Engineer: The target is a putative low-complexity protein from Allocoleopsis.

Target sequence: MKTKKAMKTSELLSRYAVGQRDFRGANLMGAQLKKVNLSYADFSGADLRGANLTSANLSYANLQEATLTGANLTEANLTKVNLTQTHIHEANFSRANLRGAIMPDGVIQT

Starting nanobody, numbered sequentially along the chain: QVQLQESGGGLVQPGGSLRLSCAASGSTSGLLRMGWYRQDPGKGRELVALIYYPGIINYAGSVKGRFTISRDNAKNTVYLEMSSLKPEDTAVYYCNAKTERGSGSFEDFWGQGTQVTVSS

The predicted pose of the binder on its target:
Amino acid sequence: MKTKKAMKTSELLSRYAVGQRDFRGANLMGAQLKKVNLSYADFSGADLRGANLTSANLSYANLQEATLTGANLTEANLTKVNLTQTHIHEANFSRANLRGAIMPDGVIQT
Amino acid sequence: QVQLQESGGGLVQPGGSLRLSCAASGSTSGLLRMGWYRQDPGKGRELVALIYYPGIINYAGSVKGRFTISRDNAKNTVYLEMSSLKPEDTAVYYCNAKTERGSGSFEDFWGQGTQVTVSS
């Protein structure tokens, strides 16, 4: 399987700031995204392995089929996030807010 | 193939406590989550508590604040600490493990069930 070219954090944030929300399949492996606001963004199928998402706001984001292996989501806002079929093994969710999230198997987090 | 061995059920008075345990063995590298469901005769299994591999916990509303799920990662064992038990908690409790299969599908594995009876 070919790896997509990595998207620079500056590119992601510039596009987000102007209202873009479609980041499906983005290669964000190892991205440094601490404390950024990415609410409502579509990251379905994205590669977020090893990303630093500490304290990031991903509320209402779509992470369906994304890969979060080794990602740091400590203290992230993940309320109402869609994690359907997301690979969450080895990710760190310490103190993250997952209220209303759809878990990988479809169970709603309460 | 995952095998689940439950223990800890029994008879207890209202307000009492029990601790259930469930050990997973076999092909456990693909575990998404483990947890507990319960069932009255002739009805479907009701979610009680789940713990996902990274430590994310989900409780049914009817048990939140009274039950605590935890996991010993080294032993692939989950525990359900049940306190302030009520007659409506009476059920067969089933350990469940869900593993990720390729292509985004999941497979469920179930224990044999353990009876919890809360009666005065």
């Amino acid at each position: 399987m070919k790896t997509k070219k990595a998207m620079k954090t500056s590119e992601l944030l510039s596009r987000y700031a102007v209202g873009q929300r479609d980041f499906r399949g983005a290669n964000l492996m190892g991205a440094q995204l601490k404390k950024v606001n990415l609410s409502y963004a579509d990251f379905s199928g994205a590669d977020l392995r090893g990303a630093n998402l500490t304290s990031a706001n991903l509320s209402y984001a779509n992470l369906q089929e994304a890969t979060l292996t080794g990602a740091n989501l400590t203290e992230a806002n993940l309320t109402k996030v869609n994690l359907t079929q997301t690979h969450i093994h080895e990710a760190n969710f310490s103190r993250a807010n997952l209220r209303g999230a759809i878990m990988p198997d479809g169970v709603i987090q309460t | 193939q995952v095998q689940l061995q439950e223990s800890g059920g029994g008879l207890v008075q209202p307000g009492g406590s029990l601790r259930l345990s469930c050990a997973a063995s076999g092909s456990t590298s693909g575990l998404l989550r483990m947890g507990w469901y319960r069932q009255d005769p002739g009805k479907g299994r009701e979610l009680v508590a789940l713990i996902y591999y990274p430590g994310i916990i989900n409780y049914a509303g009817s048990v939140k604040g009274r039950f605590t799920i935890s996991r010993d990662n080294a032993k692939n064992t989950v525990y359900l600490e049940m306190s302030s038990l009520k007659p409506e908690d009476t059920a067969v409790y089933y350990c469940n493990a869900k593993t990720e299969r390729g292509s985004g599908s999941f497979e469920d594995f179930w224990g044999q069930g353990t009876q919890v009876t809360v009666s005065s």

Analyst: Nothing here is measured in a lab; the structures and outcomes are all computer predictions.

Engineer: The first mutant combines Arg33Asn and Leu50Ala. The binder's Arg33, in CDR1, forms a salt bridge with target Asp105, and its Leu50, in CDR2, rests against target Val107. Is predicted binding enhanced?

Analyst: No, greatly diminished. Asn33 hydrogen-bonds to Asp105 but has no charge, and Ala50 no longer reaches Val107. The binder's Lys98 picks up a salt bridge to Asp105 and its Glu100 meets target His89, evidently without compensating. Either change could be responsible, and the starting design remains the current lead.

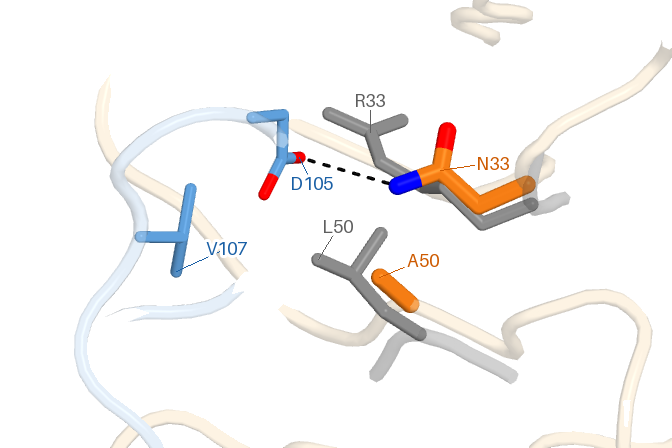
Arg33Asn and Leu50Ala near target Asp105 and Val107, with old side chains gray, new ones orange and target residues blue. Here and below, any dashes link polar atoms that lie close in one sampled model; the description keeps to bonds found in a majority of the models.

Engineer: The binder's Leu32, in CDR1, nestles against target Ile88, Pro104 and Asp105. Does Leu32Phe leave binding unchanged?

Analyst: No, predicted binding goes down. Phenylalanine touches the same residues, but the binder's Gly104 loses its backbone hydrogen bond to target Gln85. The larger ring may nudge the neighboring CDR3 loop out of place.

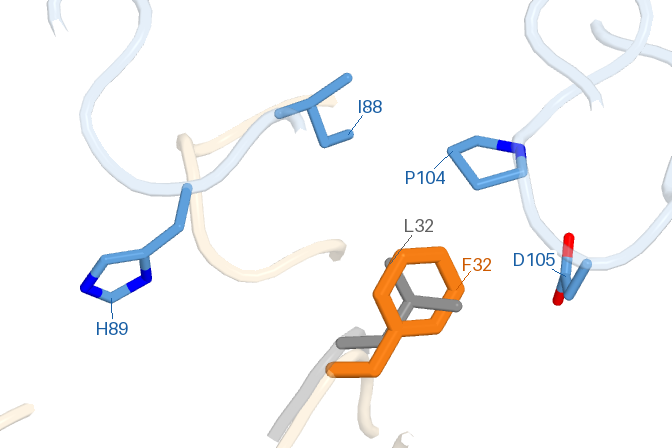
Leu32Phe with target Ile88, His89, Pro104 and Asp105.

Engineer: Now Leu32Phe comes with Glu100Ser and Ser103Gly in CDR3. The binder's Glu100 only grazes target His87, and its Ser103 makes no lasting contact. Does this cost us anything?

Analyst: Yes, some predicted binding is lost. Phe32 keeps the leucine's partners, while Ser100 and Gly103 find none. The result resembles Leu32Phe alone, so the added changes offer no apparent rescue.

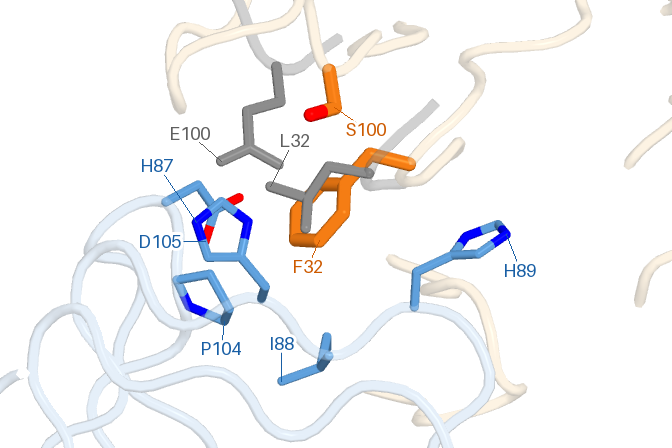
Leu32Phe and Glu100Ser with target His87, Ile88, His89, Pro104 and Asp105.

Engineer: What about Lys98Arg with Glu100Gln? In the current lead, Lys98 in CDR3 lies against target Asp105, and Glu100 brushes target His87. Is binding enhanced?

Analyst: Yes, it is predicted to be. Arg98 forms a salt bridge with Asp105, and Gln100 hydrogen-bonds to the backbone of target Thr86, although the binder's Asn58 and Tyr59 lose backbone hydrogen bonds with target Thr110. Arginine's broad charged tip suits a carboxylate, and glutamine can donate a hydrogen bond where glutamate cannot, so either may help. This mutant becomes the current lead.

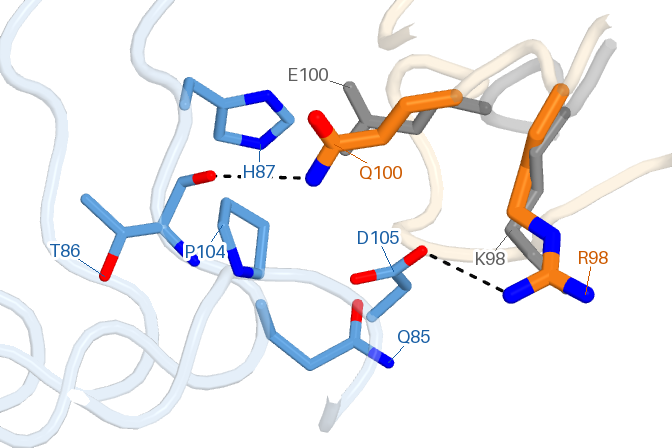
Glu100Gln and Lys98Arg with target Gln85, Thr86, His87, Pro104 and Asp105.

Engineer: Next come Leu32Asp, Tyr52Lys and Phe106Gly. Leu32 contacts target Ile88, Pro104 and Asp105. Tyr52, in CDR2, lies against target Met103 and Asp105 and hydrogen-bonds to the latter. Phe106, in CDR3, covers target Gln85, Pro104 and Asp105. Is binding unchanged?

Analyst: No, predicted binding drops sharply, and the complex is too uncertain to read contacts from. Stripping so much nonpolar surface while placing an acid near Asp105 is a plausible cause, but the changes cannot be separated.

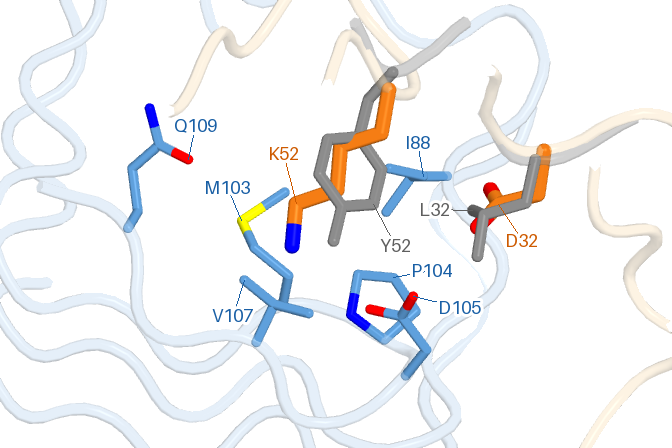
Tyr52Lys and Leu32Asp laid onto the earlier design's pose, with target Ile88, Met103, Pro104, Asp105, Val107 and Gln109.

Engineer: Take Thr99Leu, Gln100Arg and Glu107Ser, all in CDR3. Gln100 bonds to the backbone of target Thr86, while the binder's Thr99 and Glu107 have no stable partners. Is there a cost?

Analyst: No, it gains predicted binding. Arg100 hydrogen-bonds to the backbones of target Gln85 and Thr86 and to the Gln85 side chain, and lies along Gln85 and His87. The bonds from Asn58 and Tyr59 to target Thr110 also return. Arginine's reach and hydrogen-bond donors are a likely explanation, though Leu99 and Ser107, still without contacts, could act indirectly. All three changes pass into the current lead.

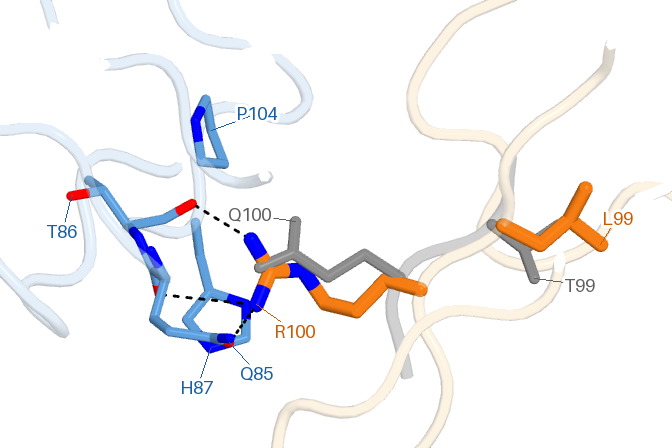
Gln100Arg and Thr99Leu with target Gln85, Thr86, His87 and Pro104.

Engineer: Consider Arg33Phe, Leu50Met and Phe106Leu. Arg33 pairs with target Asp105, Leu50 touches target Val107, and Phe106 covers target Gln85, Pro104 and Asp105. Do they enhance binding?

Analyst: No, predicted binding is severely diminished, with no reliable placement of the binder. Phenylalanine cannot form Arg33's salt bridge, which may matter, but the other two changes could also spoil the fit.

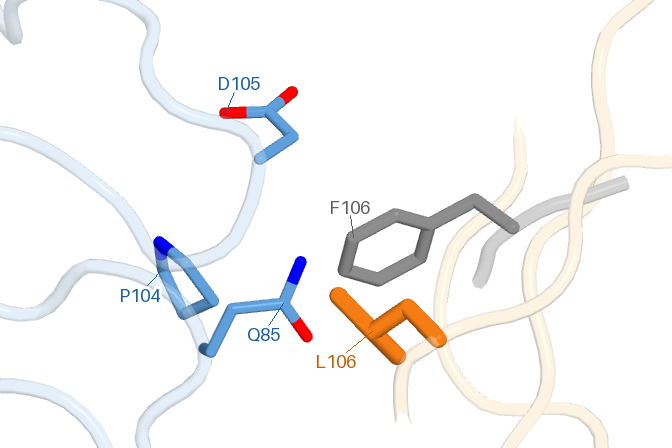
Phe106Leu with target Gln85, Pro104 and Asp105.

Engineer: Does Ser103Gly alone leave binding unchanged? The binder's Ser103 has no consistent contact with the target.

Analyst: Yes, essentially unchanged in the prediction. Glycine makes no steady contact either, so this side chain seems to contribute little. The current lead keeps its serine.

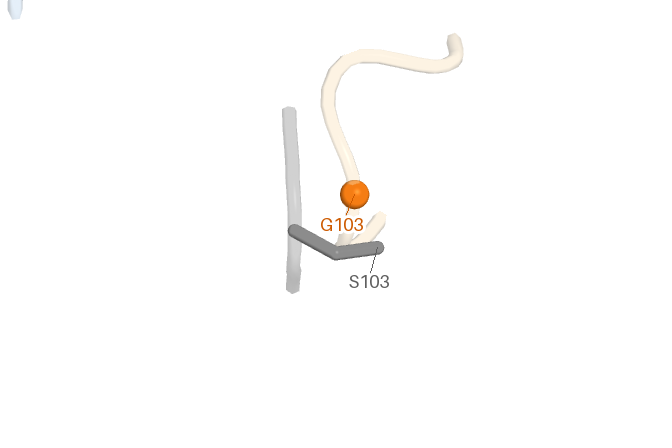
Ser103Gly, with no target residue close enough to be drawn.

Engineer: In the current lead, Leu32 sits against target Pro104 and Asp105. Does Leu32Gly cost us anything?

Analyst: Yes, a great deal of predicted binding is lost. Gly32 loses touch with the target. Arg98 gains a bond to the Asp105 backbone, but Arg100 loses its bond to the side chain of target Gln85, and Phe106 slips off that residue. With phenylalanine also worse, leucine seems the size that fills this space and supports CDR3.

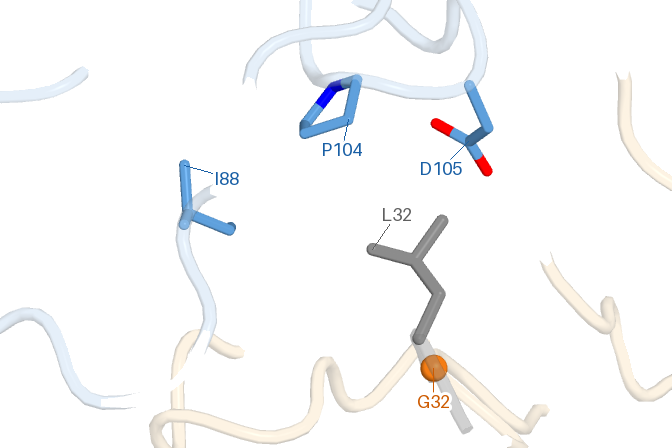
Leu32Gly with target Ile88, Pro104 and Asp105.

Engineer: The next mutant pairs Tyr52Ile with Arg100Glu. Tyr52 engages target Met103 and Asp105, and Arg100 engages target Gln85, Thr86 and His87. Is binding enhanced?

Analyst: No, it is predicted to be far weaker, and no dependable pose emerges. Isoleucine lacks tyrosine's ring and hydroxyl, and glutamate cannot donate arginine's hydrogen bonds. Either loss could contribute.

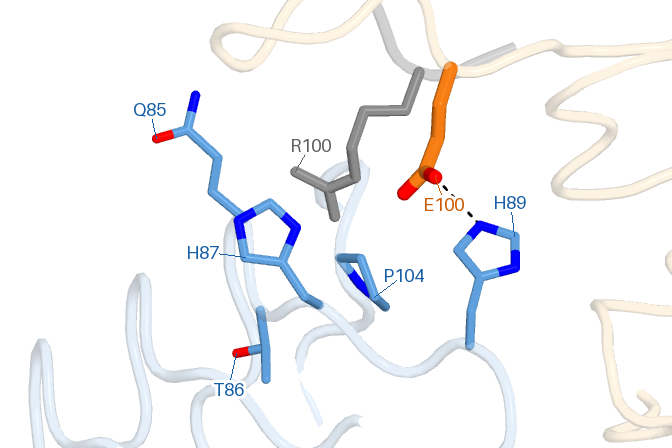
Arg100Glu with target Gln85, Thr86, His87, His89 and Pro104.

Engineer: How about Arg33Trp, Arg100Asp and Gly104Asn? Arg33 bridges to target Asp105, Arg100 bonds to target Gln85 and Thr86, and the backbone of the binder's Gly104 bonds to Gln85. Does binding stay the same?

Analyst: No, predicted binding falls steeply, leaving the binder's position uncertain. Removing both arginines probably weakens the polar attachments at both places, though no single change is isolated.

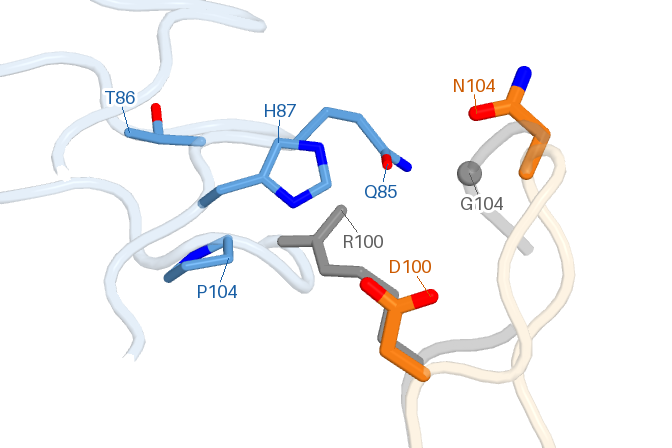
Arg100Asp and Gly104Asn laid onto the earlier design's pose, with target Gln85, Thr86, His87 and Pro104.

Engineer: Now Tyr53Ile and Ile57Val in CDR2, with Gly104Tyr. Tyr53 leans on target His89, while Ile57 and Gly104 bond through their backbones to target Gln109 and Gln85, respectively. Is there a cost?

Analyst: No cost; predicted binding holds. Ile53 only skims His89, and Val57 keeps the backbone bond, which needs no particular side chain. Tyr104 gives up glycine's bond but lies against target Gln85 and Glu65, hydrogen-bonding to the latter. Gains and losses may cancel, and the current lead stays.

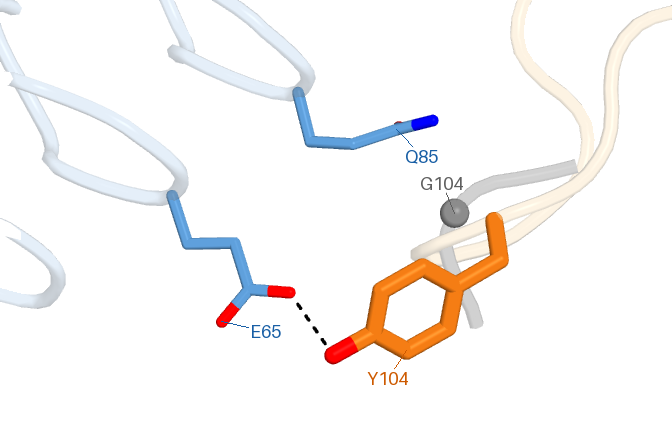
Gly104Tyr with target Glu65 and Gln85.

Engineer: Pro54, in CDR2, fits against target Ile88 and Phe93, and Gly104 has its backbone bond to target Gln85. Is binding enhanced by Pro54Tyr with Gly104Thr?

Analyst: No, the prediction is much weaker. Tyr54 instead contacts target His89 and Glu90, hydrogen-bonding to His89 and the Glu90 backbone. Thr104 touches Gln85 without the old bond. New polar contacts may be a poor trade for proline's nonpolar fit, although threonine could share the blame.

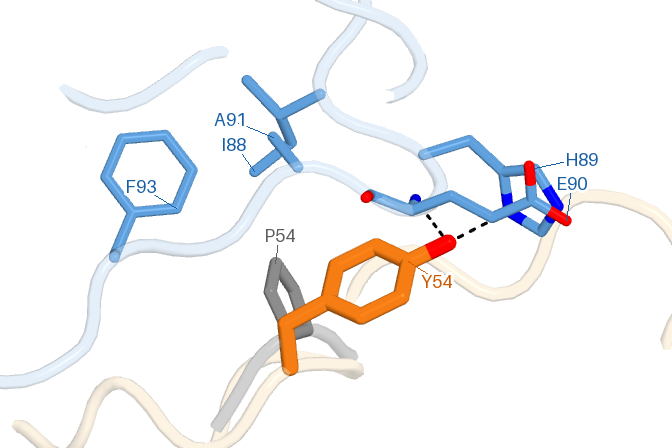
Pro54Tyr with target Ile88, His89, Glu90, Ala91 and Phe93.

Engineer: Tyr52 rests on target Met103 and Asp105 and donates a hydrogen bond to that aspartate. Does Tyr52Glu alone leave binding unchanged?

Analyst: No, predicted binding goes down drastically, with no trustworthy pose. Glutamate would probably repel Asp105, but charge may not be the whole story. The mutants carrying lysine or isoleucine here also fare badly, albeit with other changes, which suggests that the ring and hydroxyl matter.

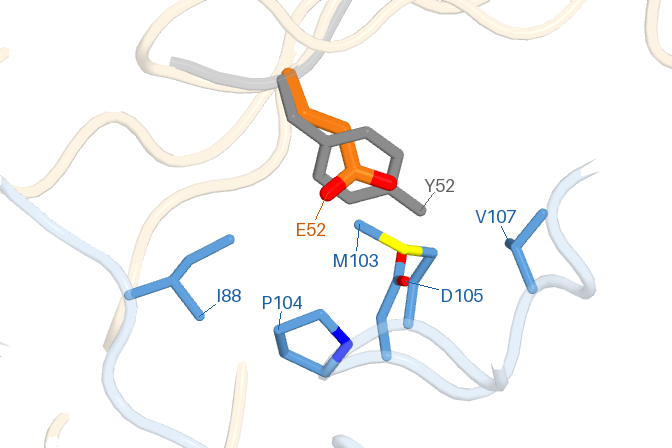
Tyr52Glu laid onto the earlier design's pose, with target Ile88, Met103, Pro104, Asp105 and Val107.

Engineer: Does Pro54Gly cost anything, given that the proline contacts target Ile88 and Phe93?

Analyst: Yes, predicted binding is lost. Gly54 leaves both and only grazes target Ala91. As with tyrosine, the nonpolar patch goes unfilled, and glycine may also loosen a loop that proline holds rigid.

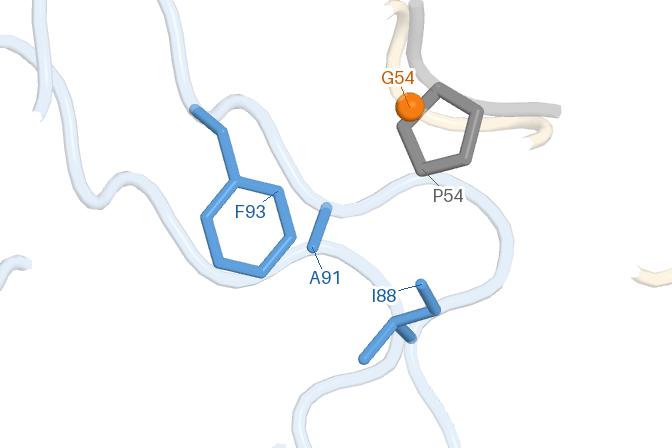
Pro54Gly with target Ile88, Ala91 and Phe93.

Engineer: Arg98 lies against target Asp105 and forms a salt bridge with it. Is binding enhanced by Arg98Phe?

Analyst: No, predicted binding is diminished. Phe98 still touches Asp105 but cannot pair with its charge. Leu32 also loses contact with Asp105, and Arg100 and Gly104 lose hydrogen bonds to target Gln85. The salt bridge probably helps seat the surrounding loops.

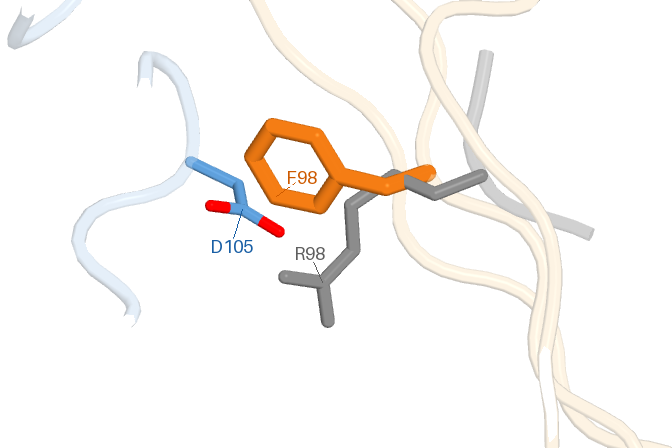
Arg98Phe with target Asp105.

Engineer: The binder's Tyr53 leans against target His89. Does Tyr53Thr leave binding unchanged?

Analyst: No, predicted binding goes up, and this mutant becomes the current lead. Thr53 makes only glancing contact with His89, so the contacts do not explain the gain. Together with the tolerated mutant carrying isoleucine here, it suggests that the ring is dispensable.

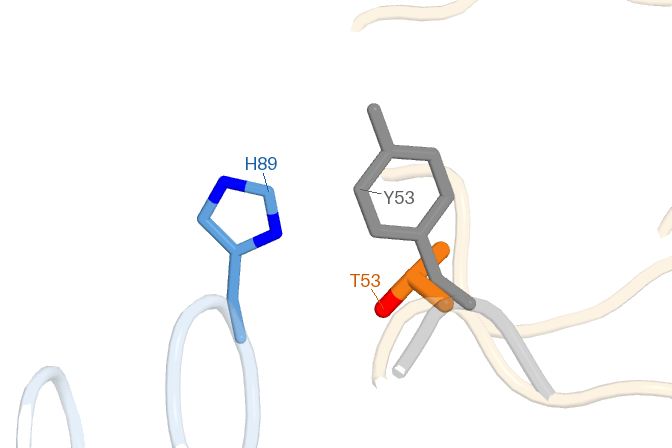
Tyr53Thr with target His89.

Engineer: Which design is best overall?

Analyst: That one, carrying Tyr53Thr, Lys98Arg, Thr99Leu, Glu100Arg and Glu107Ser relative to the start. It is predicted to bind far better than the starting nanobody, with a confidently modelled interface.

Final sequence: QVQLQESGGGLVQPGGSLRLSCAASGSTSGLLRMGWYRQDPGKGRELVALIYTPGIINYAGSVKGRFTISRDNAKNTVYLEMSSLKPEDTAVYYCNARLRRGSGSFSDFWGQGTQVTVSS

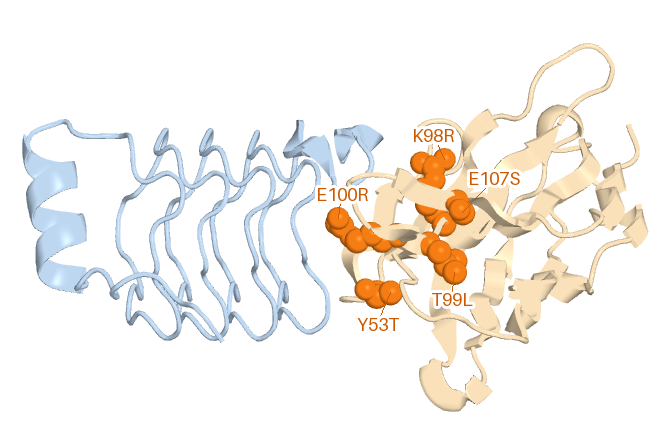
The whole final complex, with the target pale blue, the binder pale orange and side chains that differ from the start as orange spheres.

Engineer: What does this target want from a binder?

Analyst: The predictions favor surrounding target Asp105 with positive charge and hydrogen-bond donors, supplied by the binder's Arg33, Arg98 and Tyr52. They also favor a long donor such as Arg100 reaching target Gln85 and Thr86. Support for Arg33 and Arg100 comes only from combined changes.

Close nonpolar fit is favored too: a medium-sized Leu32 against target Ile88 and Pro104, and a compact Pro54 against target Ile88 and Phe93. The binder's Leu50, Ile56 and Phe106 add packing, and its residues 57 to 59 hydrogen-bond along the target's C-terminal end, though none of these is tested alone. Threonine is preferred to tyrosine at binder position 53, and position 103 tolerates glycine.

The predictions argue against acids at binder positions 52 and 100, removing the charges that pair with target Asp105, enlarging or emptying position 32, and replacing Pro54 with glycine or, less certainly, a bulky ring.